# Reading a minibinder interface, swap by swap

The starting design is a helical minibinder of 75 residues that rests its first two helices against a UPF0033 domain-containing protein. The target sequence may represent just one domain of that protein.

Target: MSTEYTVTETLDVKGESCPMPVVKTKGTIDDLSEGDVLEVLATDSGSMSDLTGWAETTPGVELLDQEEDGDVFKHYVRKTE

Starting design: SPPSPAAIIAGIVLGFAEVVEADRPDLREAFIDVSADALARHPEIREPVFDALEREFGDRHPDAVEEFKREVRAR

All structures and outcomes here are computed by a model, so they are plausible forecasts that no experiment has checked.

Target residues are always labelled as such; all others belong to the binder. Ile12 on helix 1 and Leu27, Phe31 and Val34 on helix 2 cover a nonpolar patch formed by target Pro19, Met20, Val22 and Val23. Around it, Glu18 forms a salt bridge with target Lys24, and Arg41 with target Asp50.

Each step alters the reference, meaning the best design so far. Swaps carry forward only when their design becomes the reference.

## Step 1: Pro3 to Arg, Val19 to Ile

Pro3, in the opening loop, grazes target Asp44 and Ser45, while Val19 on helix 1 brushes target Met20. What do longer side chains do here?

Prediction: The pair is expected to enhance affinity, and this design becomes the reference. Arg3 forms salt bridges with target Asp44 and Asp50 and lies against target Cys18 and Gly46. Ile19 remains peripheral, so charge pairing is the likelier cause.

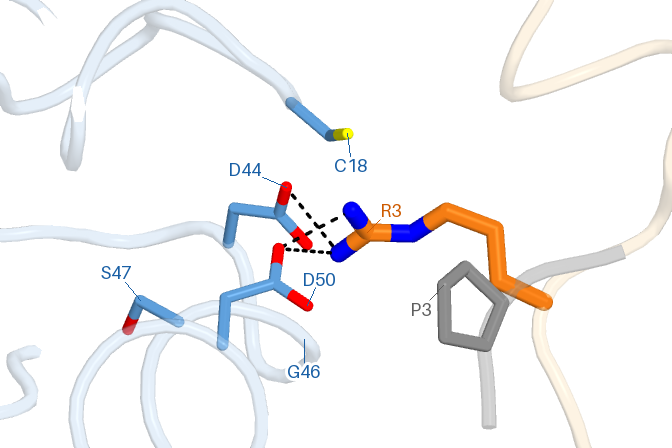
Pro3 to Arg near target Cys18, Asp44 and Asp50, with the old binder laid onto the new pose (old side chain gray, new orange, target blue). Only one of the repeated predictions is pictured each time, with dashes for its possible hydrogen bonds; some don't hold up in repeat predictions, and the text doesn't count them.

## Step 2: Gly11 to Val, Ile12 to Met, Val34 to Phe, Arg41 to Asn

Gly11 skims target Cys18 and Pro19, Ile12 meets target Pro19, and Val34 sits on target Val22 and Val23. Arg41 currently lacks a stable partner. How does the patch respond to more bulk?

Prediction: A large predicted loss follows, and the model cannot place the binder reliably. Crowding is plausible, but no contacts are available to identify a culprit.

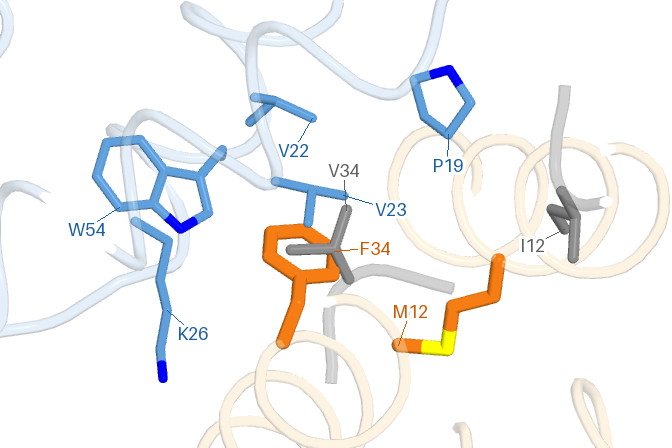
Val34 to Phe and Ile12 to Met, with target Pro19, Val22 and Val23.

## Step 3: Ile12 to Tyr, Glu18 to Tyr, Ala30 to Phe

Ile12 touches target Pro19, Glu18 pairs with target Lys24 near the like-charged target Glu16, and Ala30 on helix 2 meets target Lys26. Do aromatic rings suit these sites?

Prediction: This is a poorer predicted binder. Tyr18 reaches target Met20, Val23 and Lys24, and Phe30 adds target Val22, Val23 and Trp54. However, the binder shifts, and Phe31 and Val34 lose some packing. The rings may displace more than they supply.

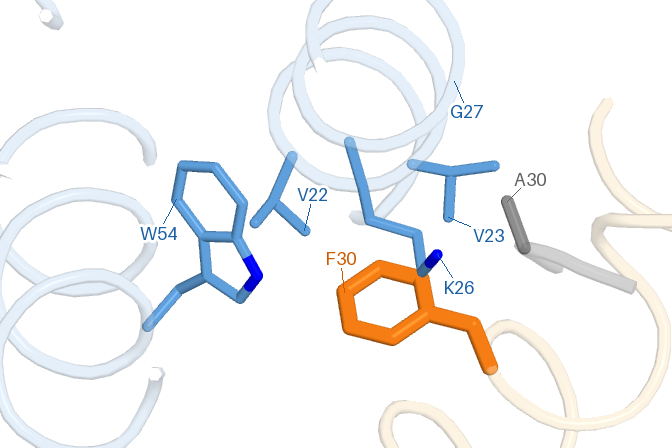
Ala30 to Phe, with target Val22, Val23, Lys26 and Trp54.

## Step 4: Phe31 to Leu, Glu44 to Ser

Phe31 spans target Pro19, Met20 and Val23, whereas Glu44 on helix 3 has no lasting contact. Can leucine stand in for the ring?

Prediction: By the model, the variant is far less likely to bind. Leu31 retains only target Val23. Reduced coverage of the nonpolar patch probably explains this, although the swaps are not separated.

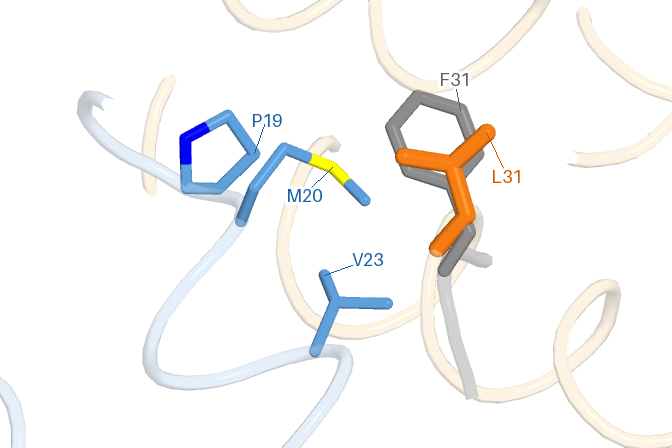
Phe31 to Leu, with target Pro19, Met20 and Val23.

## Step 5: Ile19 to Val, Glu47 to Asp, Glu56 to Gln, His61 to Leu

Ile19 just reaches target Met20. The others, in helix 3 and the following loop, do not engage the target. How much do these positions matter?

Prediction: The set is predicted to be about neutral, and the reference stays. Val19 settles against target Met20, while Arg24 pairs with target Asp31 and Val34 leaves target Val23. These changes may be minor or may cancel.

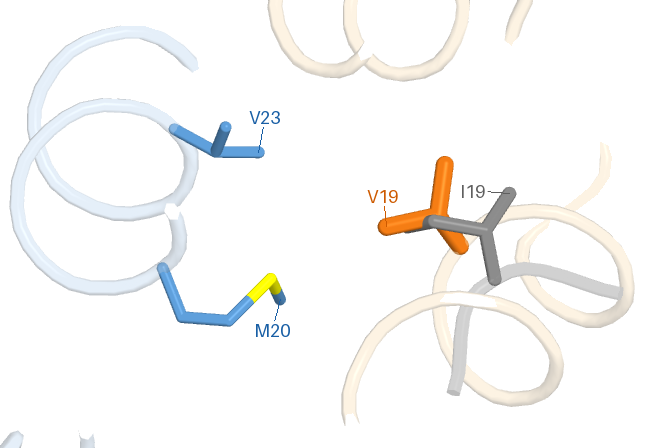
Ile19 to Val, with target Met20 and Val23.

## Step 6: Val13 to Thr, Ala30 to Pro, Ala52 to Ser

Ala30 leans on target Lys26. Val13 on helix 1 and Ala52 on helix 3 have no regular target partners. What comes of adding proline and hydroxyl groups?

Prediction: The combination is predicted to be deleterious. Pro30 still meets target Lys26, so the contacts offer no explanation. The polar swaps might unsettle the binder's own helices.

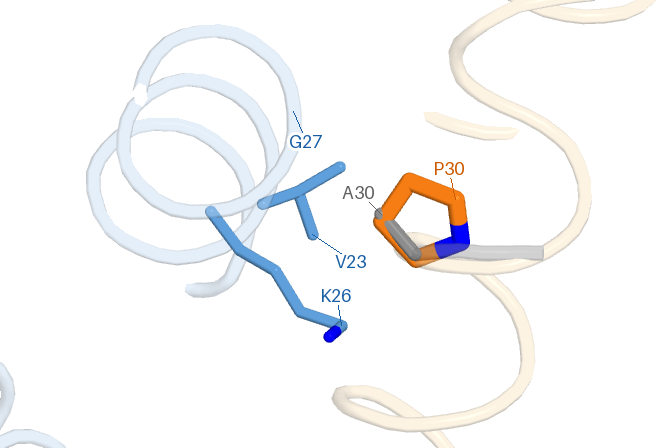
Ala30 to Pro, with target Val23, Lys26 and Gly27.

## Step 7: Gly15 to Ala, Ile19 to Val, Ala30 to Pro, Asp37 to Ser

On helix 1, Gly15 and Ile19 graze target Met20. On helix 2, Ala30 touches target Lys26 and Asp37 is unpartnered. How does proline fare in this company?

Prediction: A predicted gain makes this the reference. Ala15 rests on target Pro19 and Met20, which Phe31 relinquishes, and Val19 disengages. Pro30 fits against target Val23, Lys26 and Gly27, and Ser37 hydrogen-bonds to target Thr57. Compact side chains may allow a closer fit, but step 6 suggests that proline alone is insufficient.

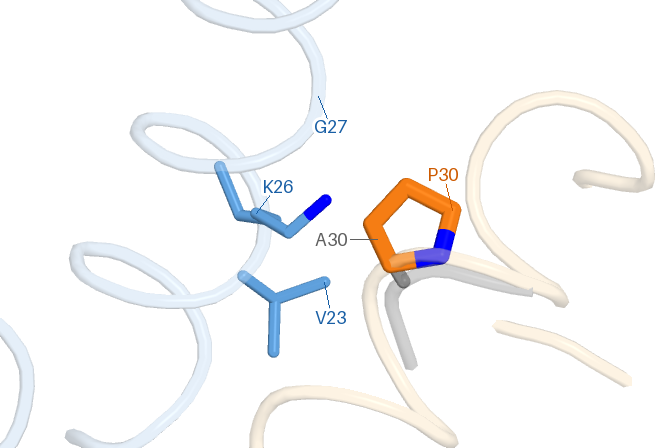
Ala30 to Pro, beside target Val23, Lys26 and Gly27.

## Step 8: Pro2 to Asn, Arg3 to Pro, Asp63 to Glu

Arg3 touches target Cys18 and pairs with target Asp50. Neither neighbouring Pro2 nor Asp63 on helix 4 holds the target. Can position 3 now return to proline?

Prediction: These swaps are expected to reduce affinity sharply, and no dependable binding arrangement emerges. Removal of the arginine's salt bridge is the likeliest cause, in keeping with step 1.

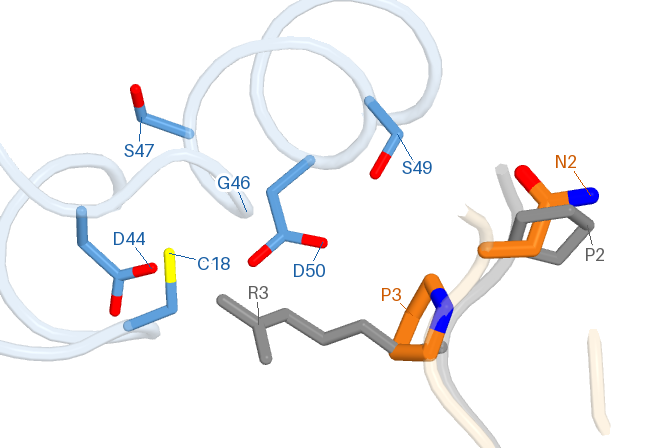
Arg3 to Pro and Pro2 to Asn near target Cys18, Asp44 and Asp50, with the variant laid onto the earlier pose.

## Step 9: Arg3 to Ser, Gly11 to Trp

Arg3 bridges to target Asp50, while Gly11 lightly touches target Cys18 and Pro19. Is a large ring a fair trade for a charge?

Prediction: The result is a much poorer predicted binder. Trp11 presses on target Cys18 and Pro19, but Ser3 scarcely reaches target Asp50, and Ala15 loses target Met20. The missing charge, the bulk at position 11 or both could be responsible.

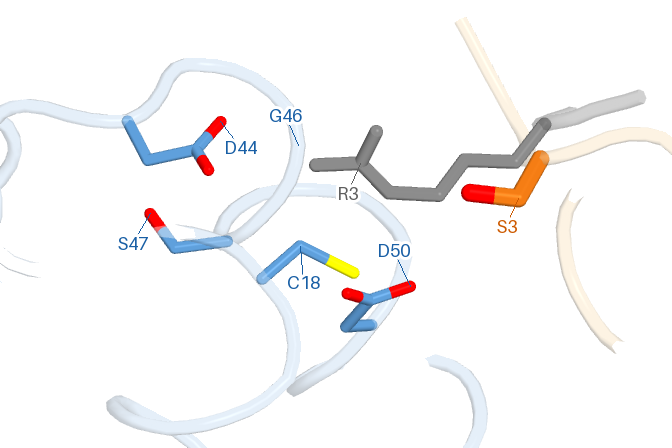
Arg3 to Ser, with target Cys18, Asp44 and Asp50.

## Step 10: Ala6 to Ser, Gly11 to Ser, Ala15 to Gly, Arg41 to Asn

Ala6 on helix 1 is unengaged, Gly11 skims target Cys18 and Pro19, and Ala15 covers target Pro19 and Met20. Arg41 hydrogen-bonds to target Thr57 and the backbone of target Gly53. What happens when positions 15 and 41 shrink?

Prediction: Expected affinity is essentially unchanged, and the reference stays. The serines add no contacts, and Gly15 and Asn41 keep only glancing ones. A new hydrogen bond from Arg3 to the backbone of target Gly46 may compensate, or the trimmed contacts may matter little.

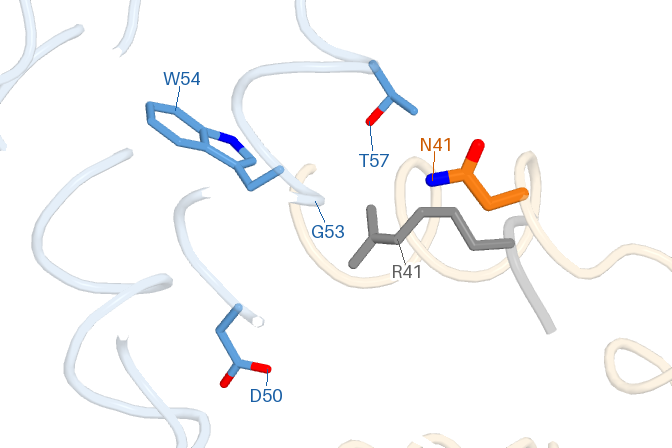
Arg41 to Asn, with target Gly53 and Thr57.

## Step 11: Leu14 to Ala, Ala38 to Met, Glu44 to Gly

These residues lie on helices 1, 2 and 3 respectively, and none consistently touches the target. Can swapping them make a difference?

Prediction: The set is predicted to be beneficial and gives the new reference. Met38 reaches target Pro19, while Ala14 and Gly44 remain unengaged. The flexible methionine plausibly extends the nonpolar interface, though its effect is not isolated.

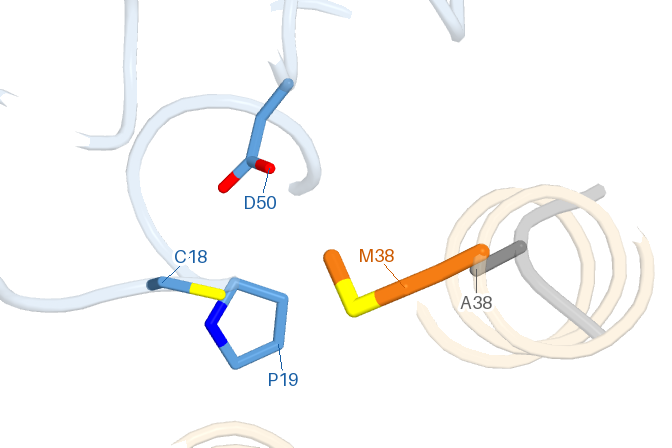
Ala38 to Met, with target Cys18, Pro19 and Asp50.

## Step 12: Ser37 to Arg, Arg41 to Asn

Ser37 hydrogen-bonds to target Thr57, and Arg41 lies over target Gly53. What if the arginine moves back one helical turn?

Prediction: This brings a predicted loss. Arg37 bonds to the backbone of target Thr57, and Asn41 falls out of contact. Since Asn41 is tolerated in step 10, replacing the short serine seems the likelier cause.

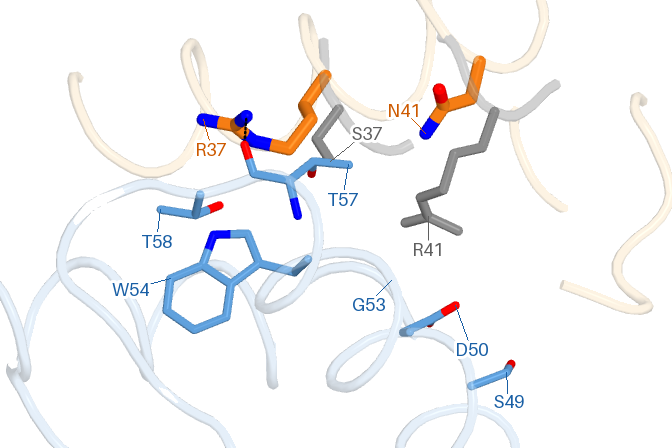
Ser37 to Arg and Arg41 to Asn, with target Gly53 and Thr57.

## Step 13: Glu18 to Asp, Val34 to Lys

Glu18 pairs with target Lys24, and Val34 nestles among target Val22, Val23 and Lys26. How do a shorter acid and a new positive charge fare?

Prediction: Binding becomes far less likely in the model. Lys34 finds a salt bridge with target Asp50, but Asp18 no longer pairs with target Lys24, and Asp33 loses its bridge to target Lys26. Placing a charge on the nonpolar patch probably adds a cost, because it must shed water.

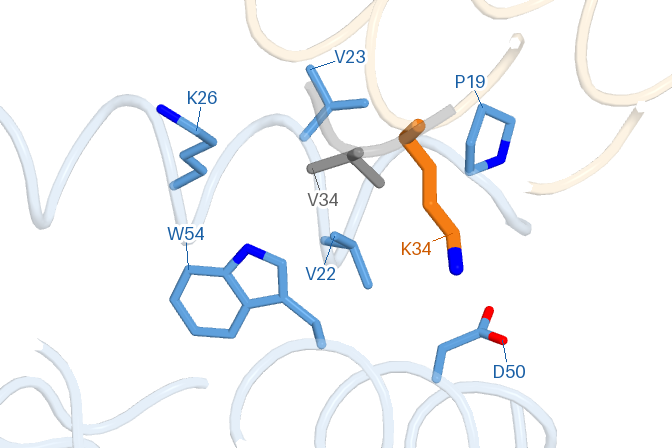
Val34 to Lys, with target Pro19, Val22 and Asp50.

## Step 14: Ser1 to Ile, Pro30 to Tyr, Val34 to Leu, Met38 to Tyr

Terminal Ser1 brushes target Ser49. Pro30 and Val34 share target Val23 and Lys26, and Met38 touches target Pro19. What does enlarging this face of helix 2 do?

Prediction: The predicted loss is large. Tyr30 reaches target Trp54, Leu34 moves to target Pro19, and Tyr38 hydrogen-bonds to target Asp50, which loses its salt bridge with Arg3. The binder changes position, perhaps pushed by the extra bulk.

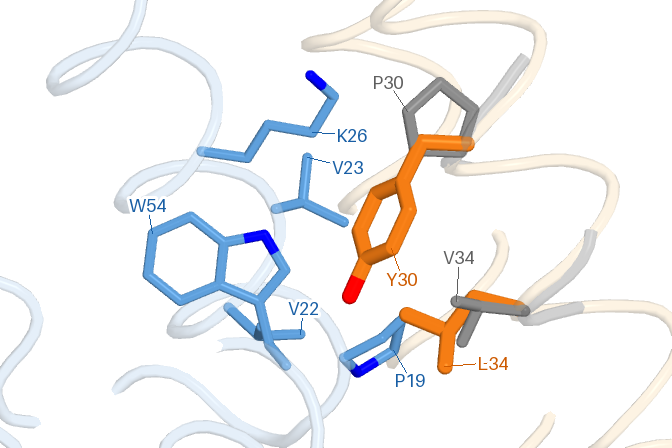
Pro30 to Tyr and Val34 to Leu near target Pro19, Lys26 and Trp54, with the old binder laid onto the new pose.

## Step 15: Pro30 to Asn, Phe31 to Tyr, Asp33 to Arg, Arg41 to His

Along helix 2, Pro30 and Phe31 meet target Val23, Asp33 pairs with target Lys26, and Arg41 touches target Gly53. Does a different polar pattern suit this surface?

Prediction: It is predicted to be strongly deleterious. Asn30 hydrogen-bonds to target Lys26 but leaves target Val23 and Gly27, Tyr31 adds target Pro19, and His41 disengages. Arg33 puts a positive charge beside target Lys26, so repulsion probably contributes.

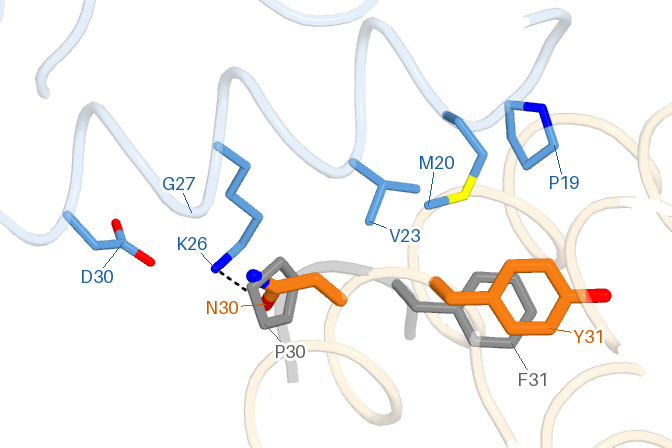
Pro30 to Asn and Phe31 to Tyr, with target Pro19, Val23 and Lys26.

## Step 16: Ala15 to Trp, Glu18 to Tyr

Ala15 sits against target Pro19 and Met20, and Glu18 lies near target Glu16 while pairing with target Lys24. What do rings on helix 1 offer?

Prediction: Modelled affinity falls steeply. Trp15 keeps alanine's partners and adds hydrogen bonds to target Ser17 and Cys18, but Tyr18 finds no partner and Leu27 leaves target Val23. The lost salt bridge and packing may outweigh the new bonds.

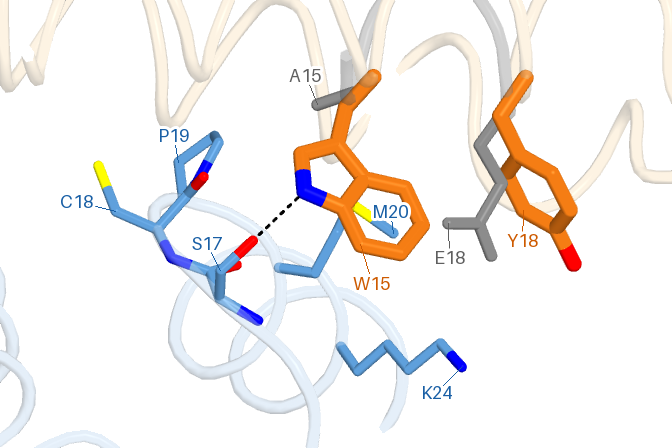
Ala15 to Trp and Glu18 to Tyr, with target Ser17, Cys18, Met20 and Lys24.

## Step 17: Ala15 to Met, Glu18 to Gln

Again, Ala15 starts on target Pro19 and Met20, and Glu18 is paired with target Lys24. What about flexible, uncharged replacements?

Prediction: They are expected to reduce affinity. Met15 extends to target Val23 and Gln18 rests on target Met20, but the salt bridge disappears. Every variant that replaces Glu18 loses this bridge and fares worse, which suggests that it matters, although position 18 never changes alone.

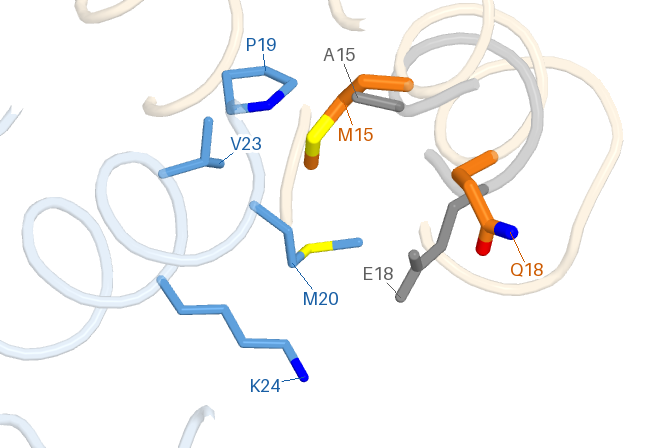
Ala15 to Met and Glu18 to Gln, with target Met20, Val23 and Lys24.

## Step 18: Ile12 to Arg, Ser37 to Ala

Ile12 now only grazes target Pro19, while Ser37 bonds to target Thr57. What follows from adding a charge and removing a hydroxyl?

Prediction: This is a far poorer predicted binder. Arg12 lies against target Pro19, and Ala37 loses target Thr57, which bonds to Arg41 instead. Either the missing serine bond or a charge beside the nonpolar patch could explain it.

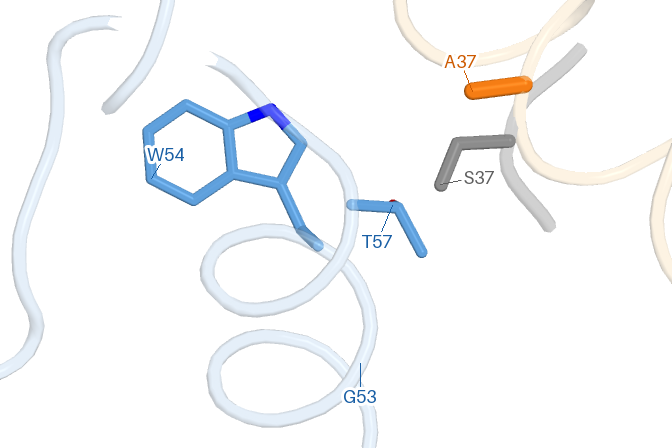
Ser37 to Ala, with target Gly53, Trp54 and Thr57.

## What this target wants from a binder

The best design overall comes from step 11 and is a far better predicted binder than the start, with a confidently modelled interface. It carries Pro3 to Arg, Leu14 to Ala, Gly15 to Ala, Ala30 to Pro, Asp37 to Ser, Ala38 to Met and Glu44 to Gly.

Final design: SPRSPAAIIAGIVAAFAEVVEADRPDLREPFIDVSASMLARHPGIREPVFDALEREFGDRHPDAVEEFKREVRAR

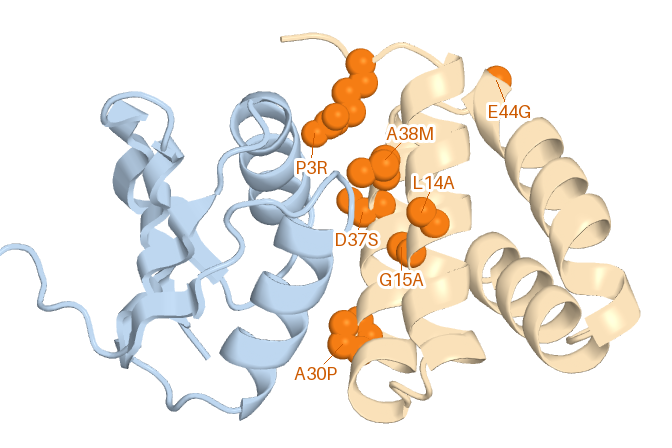
The whole final complex, with the target pale blue, the binder pale orange and side chains that differ from the start as orange spheres.

The predictions favor a close nonpolar fit over target Pro19, Met20, Val22 and Val23. That means compact residues at binder positions 15, 30 and 34, supported by Leu27, the ring of Phe31 and the flexible Met38.

Around that patch, they favor matched polar partners: Arg3 for target Asp44 and Asp50, Glu18 for target Lys24, Asp33 for target Lys26, and the small hydroxyl-bearing Ser37 for target Thr57. Binder positions 19 and 41 appear more forgiving.

Because the swaps come in groups, each preference is an inference. Taken together, the predictions argue against bulk at positions 11, 15, 30 and 34, against charges on the nonpolar patch, and against giving up an existing salt bridge for extra packing.